# Side-chain substitutions in a minibinder against a bacterial GIY-YIG domain protein

The starting design was a helical minibinder of 82 residues, modelled with its first and fourth helices lying against a bacterial GIY-YIG domain-containing protein. All structures and outcomes described here were computed, and none was measured.

Target sequence: MEDKDPGVYILTNKVNTVLYTGATGIGLERVWQHKQKLVPGFTKKYNLEKLVYYEPCETIEEAFERERQIKNWKRQWKIDLIEKDNPEWKDLYDDLVKRS

Starting binder sequence: GPNQDRAVQMLTDALAKALKAKPSDVPGIAEEIRAAARFIADNFAELRGMPKKAEGLETKEDLLDALDSMWQEPFDFLKRLQ

The two are predicted to dock like this:
Amino acid sequence: MEDKDPGVYILTNKVNTVLYTGATGIGLERVWQHKQKLVPGFTKKYNLEKLVYYEPCETIEEAFERERQIKNWKRQWKIDLIEKDNPEWKDLYDDLVKRS
Amino acid sequence: GPNQDRAVQMLTDALAKALKAKPSDVPGIAEEIRAAARFIADNFAELRGMPKKAEGLETKEDLLDALDSMWQEPFDFLKRLQ
């Protein structure tokens, strides 16, 4: 429970065109497991497989509020946010899951 | 289903065009986005608000912002149901 912190994330496809913002209170690994279990092939069917941004929050309530803010941003602001620390749009999933 | 696949295709096609859009392309792409929004609203009762997201599309940035928002709603809705 405590080893997977609340946070906000952005997913994209291989060509970096679709941007999806989400939040989790149960960690990134649990989120992916639940998506695969509840909506088999969801990320594969819509090519939404690459994690390009993650921002830890202190509480799930903060994560939800941050998610709501980012969802309402202009697309360029989301791009700027991603590229600040991930200019190559690499998939961050393995590094982030292994560090927790 | 086939309506979901069609909606995703319409949005994906519009997004590809919008990323390459010149100012003269904007009105035509805006019509495609409005058509996608109408199709989604007609075929997914939970997404009847989609056409509002396709209003006021005058610039390339407007097209991209609308498409981002429209992609977000279907995925959030599907996640909550499943």
């Amino acid at each position: 429970m405590e080893d997977k912190d609340p946070g906000v994330y952005i997913l994209t496809n291989k060509v970096n065109t679709v941007l999806y913002t989400g939040a989790t209170g149960i960690g990134l690994e649990r989120v992916w497991q639940h998506k695969q279990k509840l909506v088999p092939g969801f990320t594969k069917k819509y090519n939404l497989e690459k994690l390009v941004y993650y921002e830890p929050c202190e509480t799930i309530e903060e994560a939800f509020e941050r998610e709501r803010q980012i969802k309402n941003w202009k697309r360029q602001w989301k791009i700027d946010l991603i590229e600040k620390d991930n200019p190559e749009w690499k998939d961050l999933y393995d590094d982030l899951v292994k560090r927790s | 289903g086939p309506n979901q696949d069609r909606a995703v295709q319409m949005l994906t096609d519009a997004l590809a065009k919008a990323l390459k859009a010149k100012p003269s392309d904007v009105p035509g792409i805006a019509e495609e986005i409005r058509a996608a929004a109408r199709f989604i609203a007609d075929n997914f009762a939970e997404l009847r608000g989609m056409p509002k997201k396709a209003e006021g599309l005058e610039t390339k940035e407007d097209l991209l912002d609308a498409l981002d928002s429209m992609w977000q709603e279907p995925f959030d809705f599907l996640k909550r149901l499943q």

On helix 1 of the binder, Asp5 formed a salt bridge with target Lys45, Val8 rested on target Tyr46, and Leu15 and Leu19 met the target loop around Thr17. Helix 4 ran from the target's basic Lys74, Arg75 and Lys78, across the strand bearing Tyr20 and Thr21, to a hydrophobic patch where binder Phe75 lay among target Tyr20, Phe42, Tyr46 and Leu48.

## Trial 1: L15K

The L15K substitution seemed to hurt predicted binding. Leu15, on binder helix 1, had lain against target Thr17 and Val18, whereas the lysine variant could not be placed reliably. A charged amine was probably a poor partner for these small, uncharged side chains.

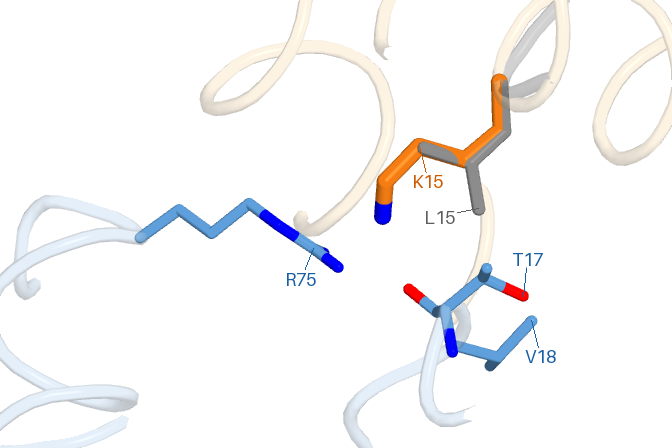
L15K laid onto the earlier pose near target Thr17, Val18 and Arg75, with the old side chain gray, the new one orange and target residues blue. The close-ups each come from a single predicted structure, whose polar contacts are dashed; the discussion ignores those that don't recur across predictions.

## Trial 2: Q72M

Predicted binding dropped with Q72M. Gln72, on binder helix 4, had contacted target Tyr20, Thr21 and Lys71 and formed a hydrogen bond to the Thr21 backbone. Methionine has a similar reach but lacks the amide, which may explain why no dependable pose emerged.

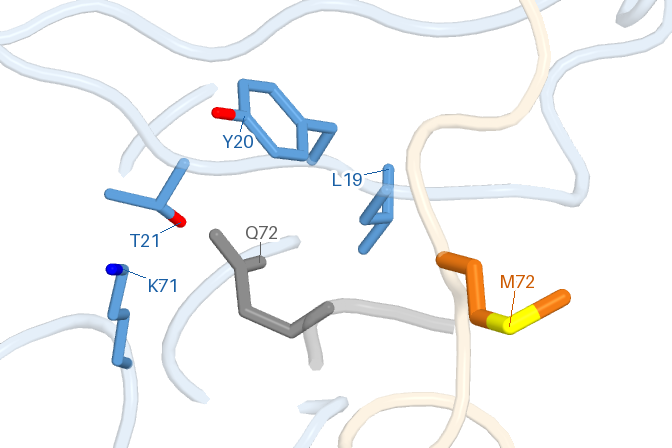
Q72M superimposed on the earlier pose, with target Tyr20, Thr21 and Lys71.

## Trial 3: V8F

Modelled affinity after V8F stood above that of the starting design. Both valine and phenylalanine at this helix 1 position leaned on target Tyr46. The ring may have covered the tyrosine better in this setting, although it acquired no new partner. The variant became the best design so far.

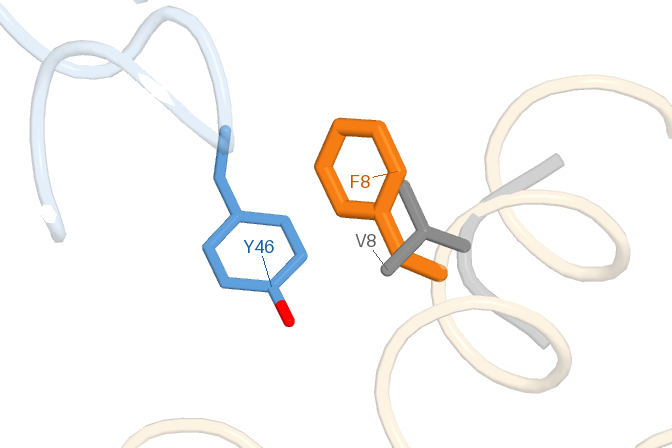
V8F beside target Tyr46.

## Trial 4: D76M

With D76M, the binder was expected to bind about as tightly as before. Asp76, on helix 4, had made a hydrogen bond to target Tyr20 and a salt bridge with target Lys71, but also sat near the like charge of target Glu67. Methionine made no lasting contact. The pose shifted, separating binder Trp71 from target Leu48 and binder Phe75 from target Phe42. Relief of the repulsion may have offset these losses, and Asp76 was retained.

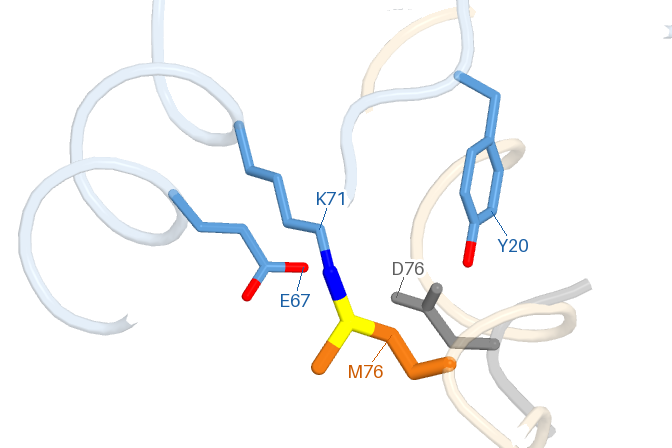
D76M with target Tyr20, Glu67 and Lys71.

## Trial 5: F8I

The F8I substitution appeared to weaken predicted binding. Binder Phe8 had rested on target Tyr46, and isoleucine left the placement of the binder uncertain. Since the similar valine had supported a pose in the starting design, neither size nor branching readily explained this. Phe8 stayed.

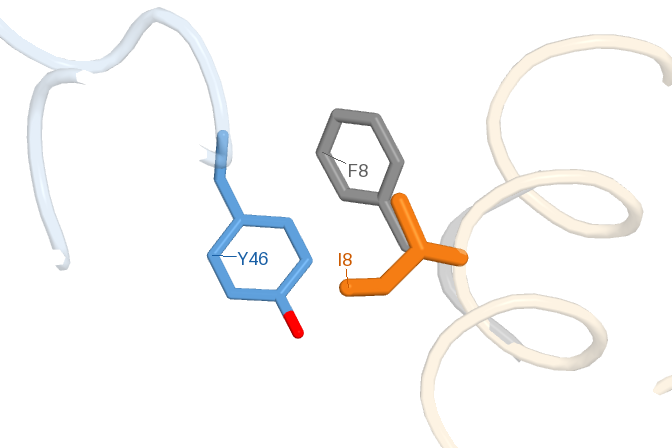
F8I overlaid on the earlier pose, next to target Tyr46.

## Trial 6: D68Y

Computed binding fell sharply with D68Y. Asp68, on binder helix 4, had lain against target Arg75 and formed salt bridges with both it and target Lys78. Tyrosine replaced that compact negative charge with a bulky neutral ring, and no reliable pose was found. Either the lost charge or the added volume could have been responsible.

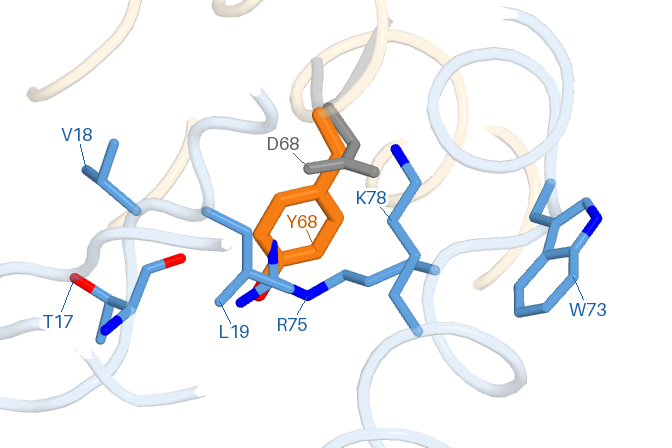
D68Y laid onto the earlier pose, with target residues including Trp73, Arg75 and Lys78.

## Trial 7: L15Y

Predicted affinity after L15Y stood below that of the best design so far. The fit of binder Leu15 against target Thr17 and Val18 gave way to an uncertain pose. Together with the lysine result, this suggested that the site suited leucine better than a longer side chain with a polar tip.

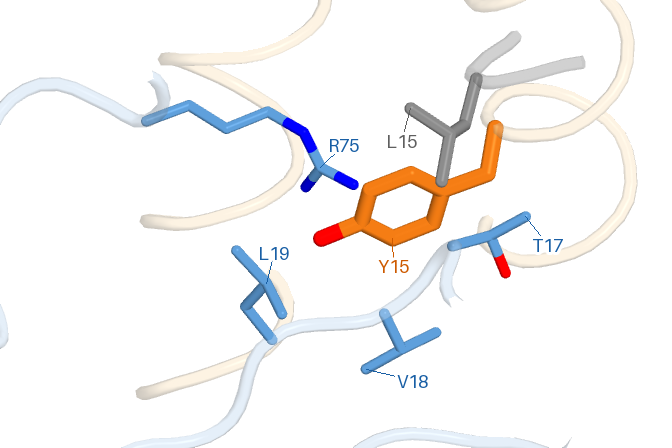
L15Y near target Thr17, Val18, Leu19 and Arg75.

## Trial 8: D76S

With D76S, the binder was expected to hold the target roughly as well as before. Serine only grazed target Tyr20, giving up the aspartate's hydrogen bond and its salt bridge to target Lys71, but also escaping the charge of target Glu67. The binder shifted, bringing its Leu81 against target Val31. As with methionine, gains and losses may have balanced in an altered pose, and the substitution was not kept.

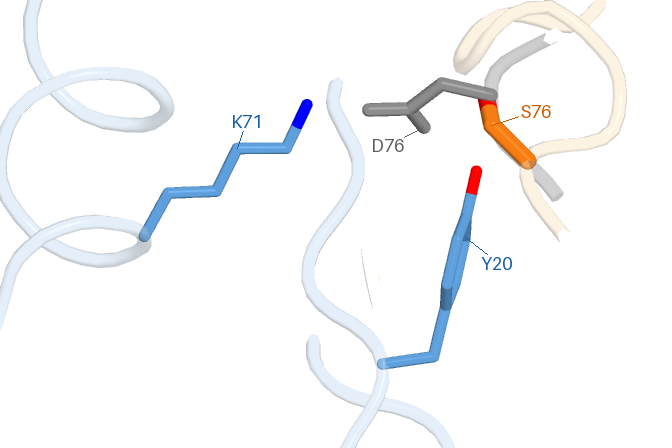
D76S with target Tyr20 and Lys71.

## Trial 9: L15K

The L15K substitution, now made alongside Phe8, seemed to hurt predicted binding severely. Once more, no trustworthy pose remained when lysine replaced the leucine that met target Thr17 and Val18. Phenylalanine further along the same helix evidently could not compensate.

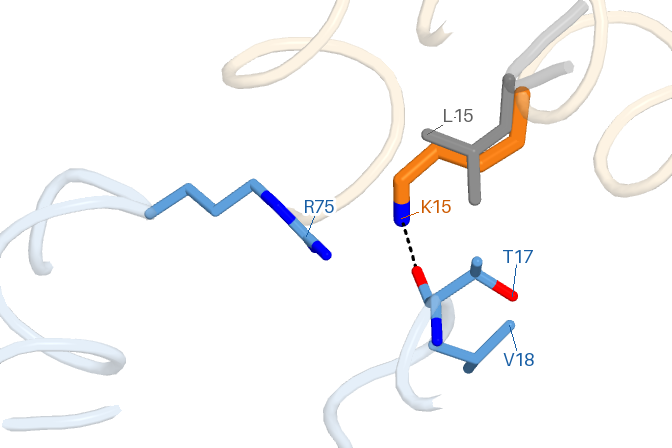
L15K with target Thr17, Val18 and Arg75.

## Trial 10: D68I

Modelled binding dropped steeply with D68I. Isoleucine could not reproduce the salt bridges from binder Asp68 to target Arg75 and Lys78, and the complex had no well-defined pose. Because isoleucine is smaller than tyrosine, this pointed toward the missing charge more than bulk alone.

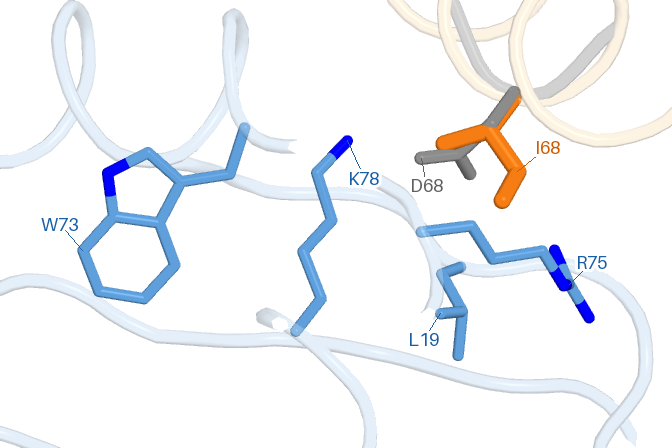
D68I superimposed on the earlier pose, among target Leu19, Trp73, Arg75 and Lys78.

## Trial 11: D68W

Computed affinity after D68W stood far below that of the best design so far. Tryptophan, too, removed the carboxylate facing target Arg75 and Lys78 and yielded no reliable pose. Aromatic rings can interact favorably with cations, but neither ring tried here appeared able to stand in for the salt bridges.

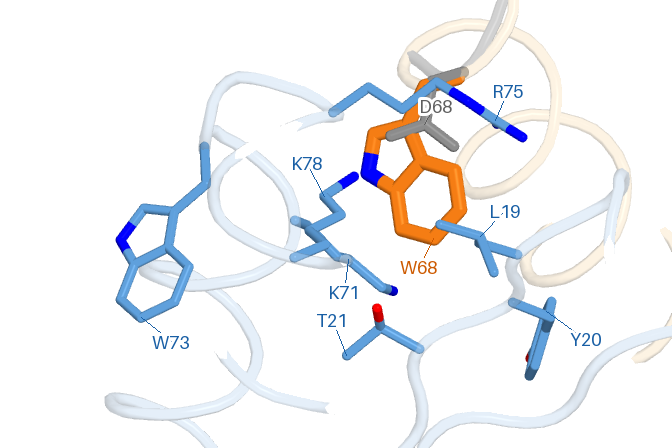
D68W overlaid on the earlier pose, with target residues including Trp73, Arg75 and Lys78.

## Trial 12: L15A and D65L

With L15A and D65L together, the binder was expected to bind much less tightly. Alanine removed most of the side chain that had met target Thr17 and Val18. On helix 4, leucine replaced an aspartate that had touched target Lys74 and hydrogen-bonded to the backbone of target Arg75. The variant could not be positioned with confidence, and the loss could not be assigned to either substitution alone.

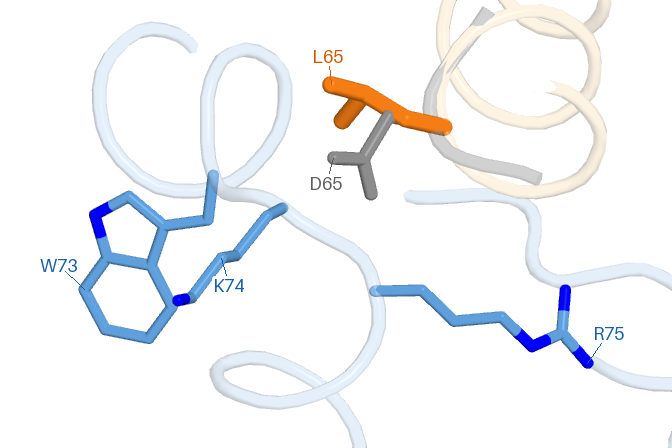
D65L beside target Trp73, Lys74 and Arg75.

## Trial 13: Q4I

The Q4I substitution seemed to help predicted binding. Near the start of binder helix 1, glutamine and isoleucine alike only brushed target Tyr46, but binder Trp71 now also reached that tyrosine. The benefit may therefore have been indirect, through a small adjustment of the surrounding hydrophobic packing. Ile4 was carried forward with Phe8.

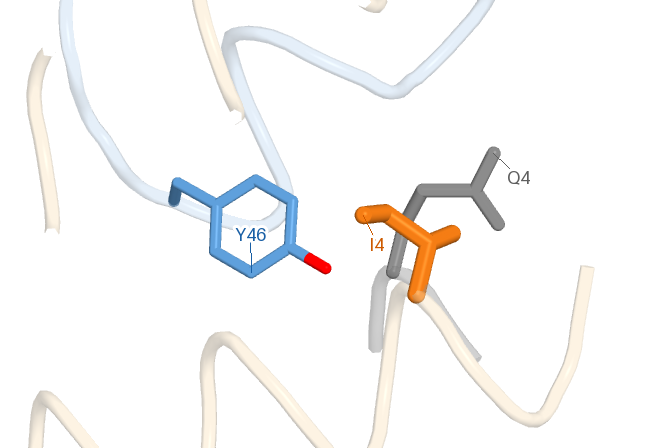
Q4I near target Tyr46.

## Trial 14: W71L

Predicted binding rose with W71L. Trp71, on binder helix 4, had touched target Val18 and Tyr46, whereas leucine met only Val18. Binder Lys79 also lost its hydrogen bond and packing with target Tyr20. The contacts thus did not explain the gain, though a smaller hydrophobic side chain may have fitted more easily. Leu71 joined the best design so far.

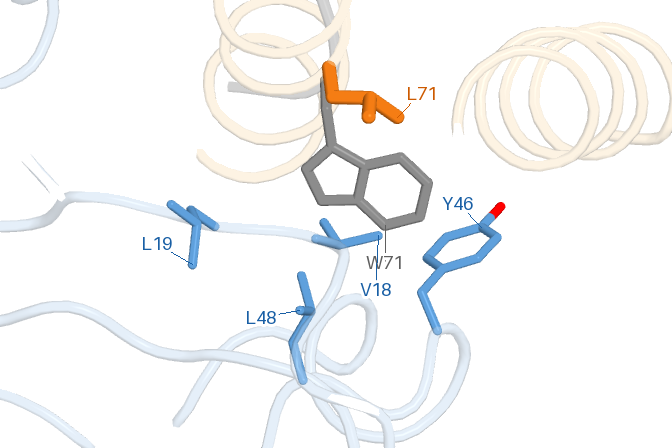
W71L with target Val18, Leu19, Tyr46 and Leu48.

## Trial 15: R6K

Modelled affinity after R6K stood about level with that of the best design so far. Neither residue at this helix 1 position made a persistent contact with the target, and the positive charge was preserved, consistent with the small effect. Arg6 was retained.

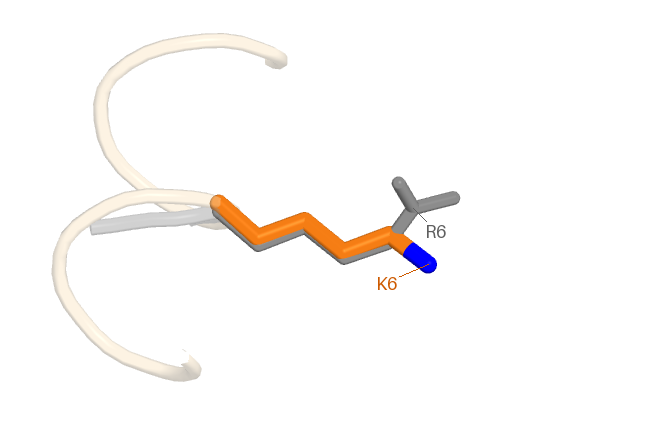
R6K, with no target residue close enough to be drawn.

## Trial 16: D76S

With D76S, now added to the design carrying Ile4 and Leu71, the binder was expected to bind less tightly. Serine made only glancing contact with target Tyr20 and Lys71, in place of the aspartate's hydrogen bond and salt bridge. The same substitution had been roughly neutral in trial 8. Asp76 may have mattered more once binder Lys79 no longer engaged Tyr20, and it was kept.

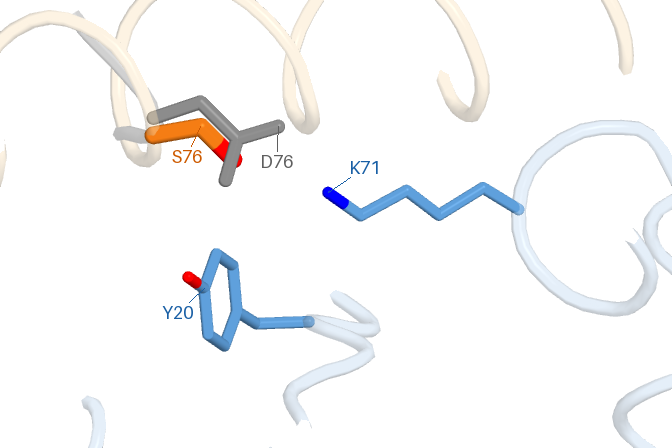
D76S beside target Tyr20 and Lys71.

## Trial 17: F8V and E61Q

Together, F8V and E61Q seemed to improve predicted binding. The restored Val8 still rested on target Tyr46. On helix 4, Gln61 lightly touched target Arg75 and Gln76, where glutamate had made no stable contact. Binder Asp68 also gained packing against target Lys78, and binder Leu78 against target Tyr46, suggesting that helix 4 sat more closely. Neither substitution could be credited alone, but the earlier advantage of Phe8 might have depended on its surroundings. Both were carried forward.

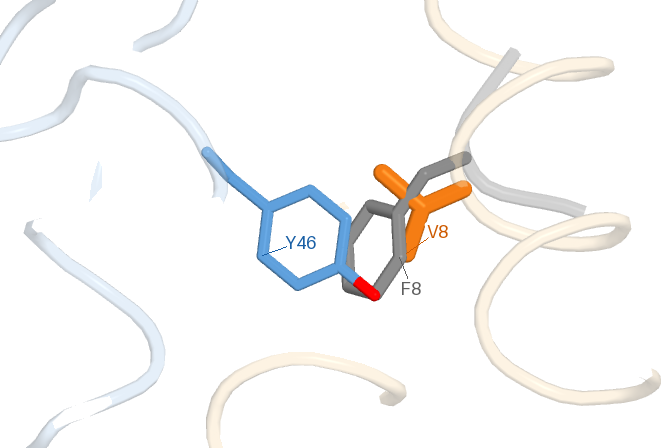
F8V next to target Tyr46.

## Trial 18: D65N

Computed binding stayed about level with D65N. Like the binder's aspartate, asparagine lay against target Lys74 and hydrogen-bonded to the backbone of target Arg75. Shape and hydrogen bonding therefore seemed more important than charge here. Asp65 was retained.

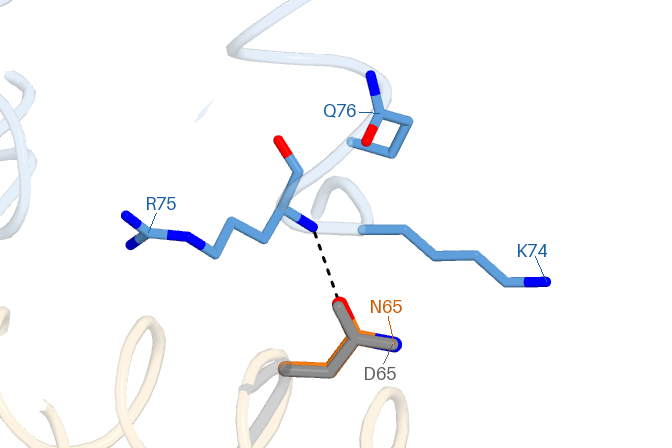
D65N with target Lys74, Arg75 and Gln76.

## The resulting design

The best design overall came from trial 17. It differed from the start by Q4I, E61Q and W71L, position 8 having returned to valine. Its interface was modelled with confidence, and its predicted binding was far better than that of the starting design.

Final binder sequence: GPNIDRAVQMLTDALAKALKAKPSDVPGIAEEIRAAARFIADNFAELRGMPKKAEGLETKQDLLDALDSMLQEPFDFLKRLQ

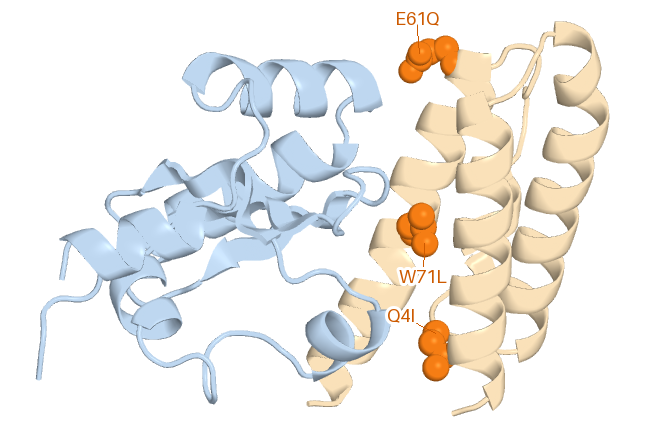
The final complex, with the target pale blue, the binder pale orange and side chains that differ from the start as orange spheres.

## What the target wanted from a binder

The predictions favored polar anchors along binder helix 4: aspartate at 68 for target Arg75 and Lys78, and glutamine at 72 for the backbone of target Thr21. Aspartate or asparagine served at 65. Aspartate at 76, paired with target Tyr20 and Lys71, was the safest choice there, although its value depended on the rest of the design.

Around these anchors, the predictions favored hydrophobic side chains: leucine at 15 against target Thr17 and Val18, leucine over tryptophan at 71, and isoleucine over glutamine at 4. Target Tyr46 accepted valine or phenylalanine at binder position 8, depending on context, and Gln61 was favored only as tested, together with Val8. Binder Phe75 and Leu78 covered the aromatic patch around target Phe42 and Tyr46, and binder Asp5 paired with target Lys45, but these positions were never varied.

The substitutions to avoid, according to the predictions, were aromatic or aliphatic replacements for Asp68, methionine at 72, lysine or tyrosine at 15, isoleucine at 8, and the combination of L15A with D65L.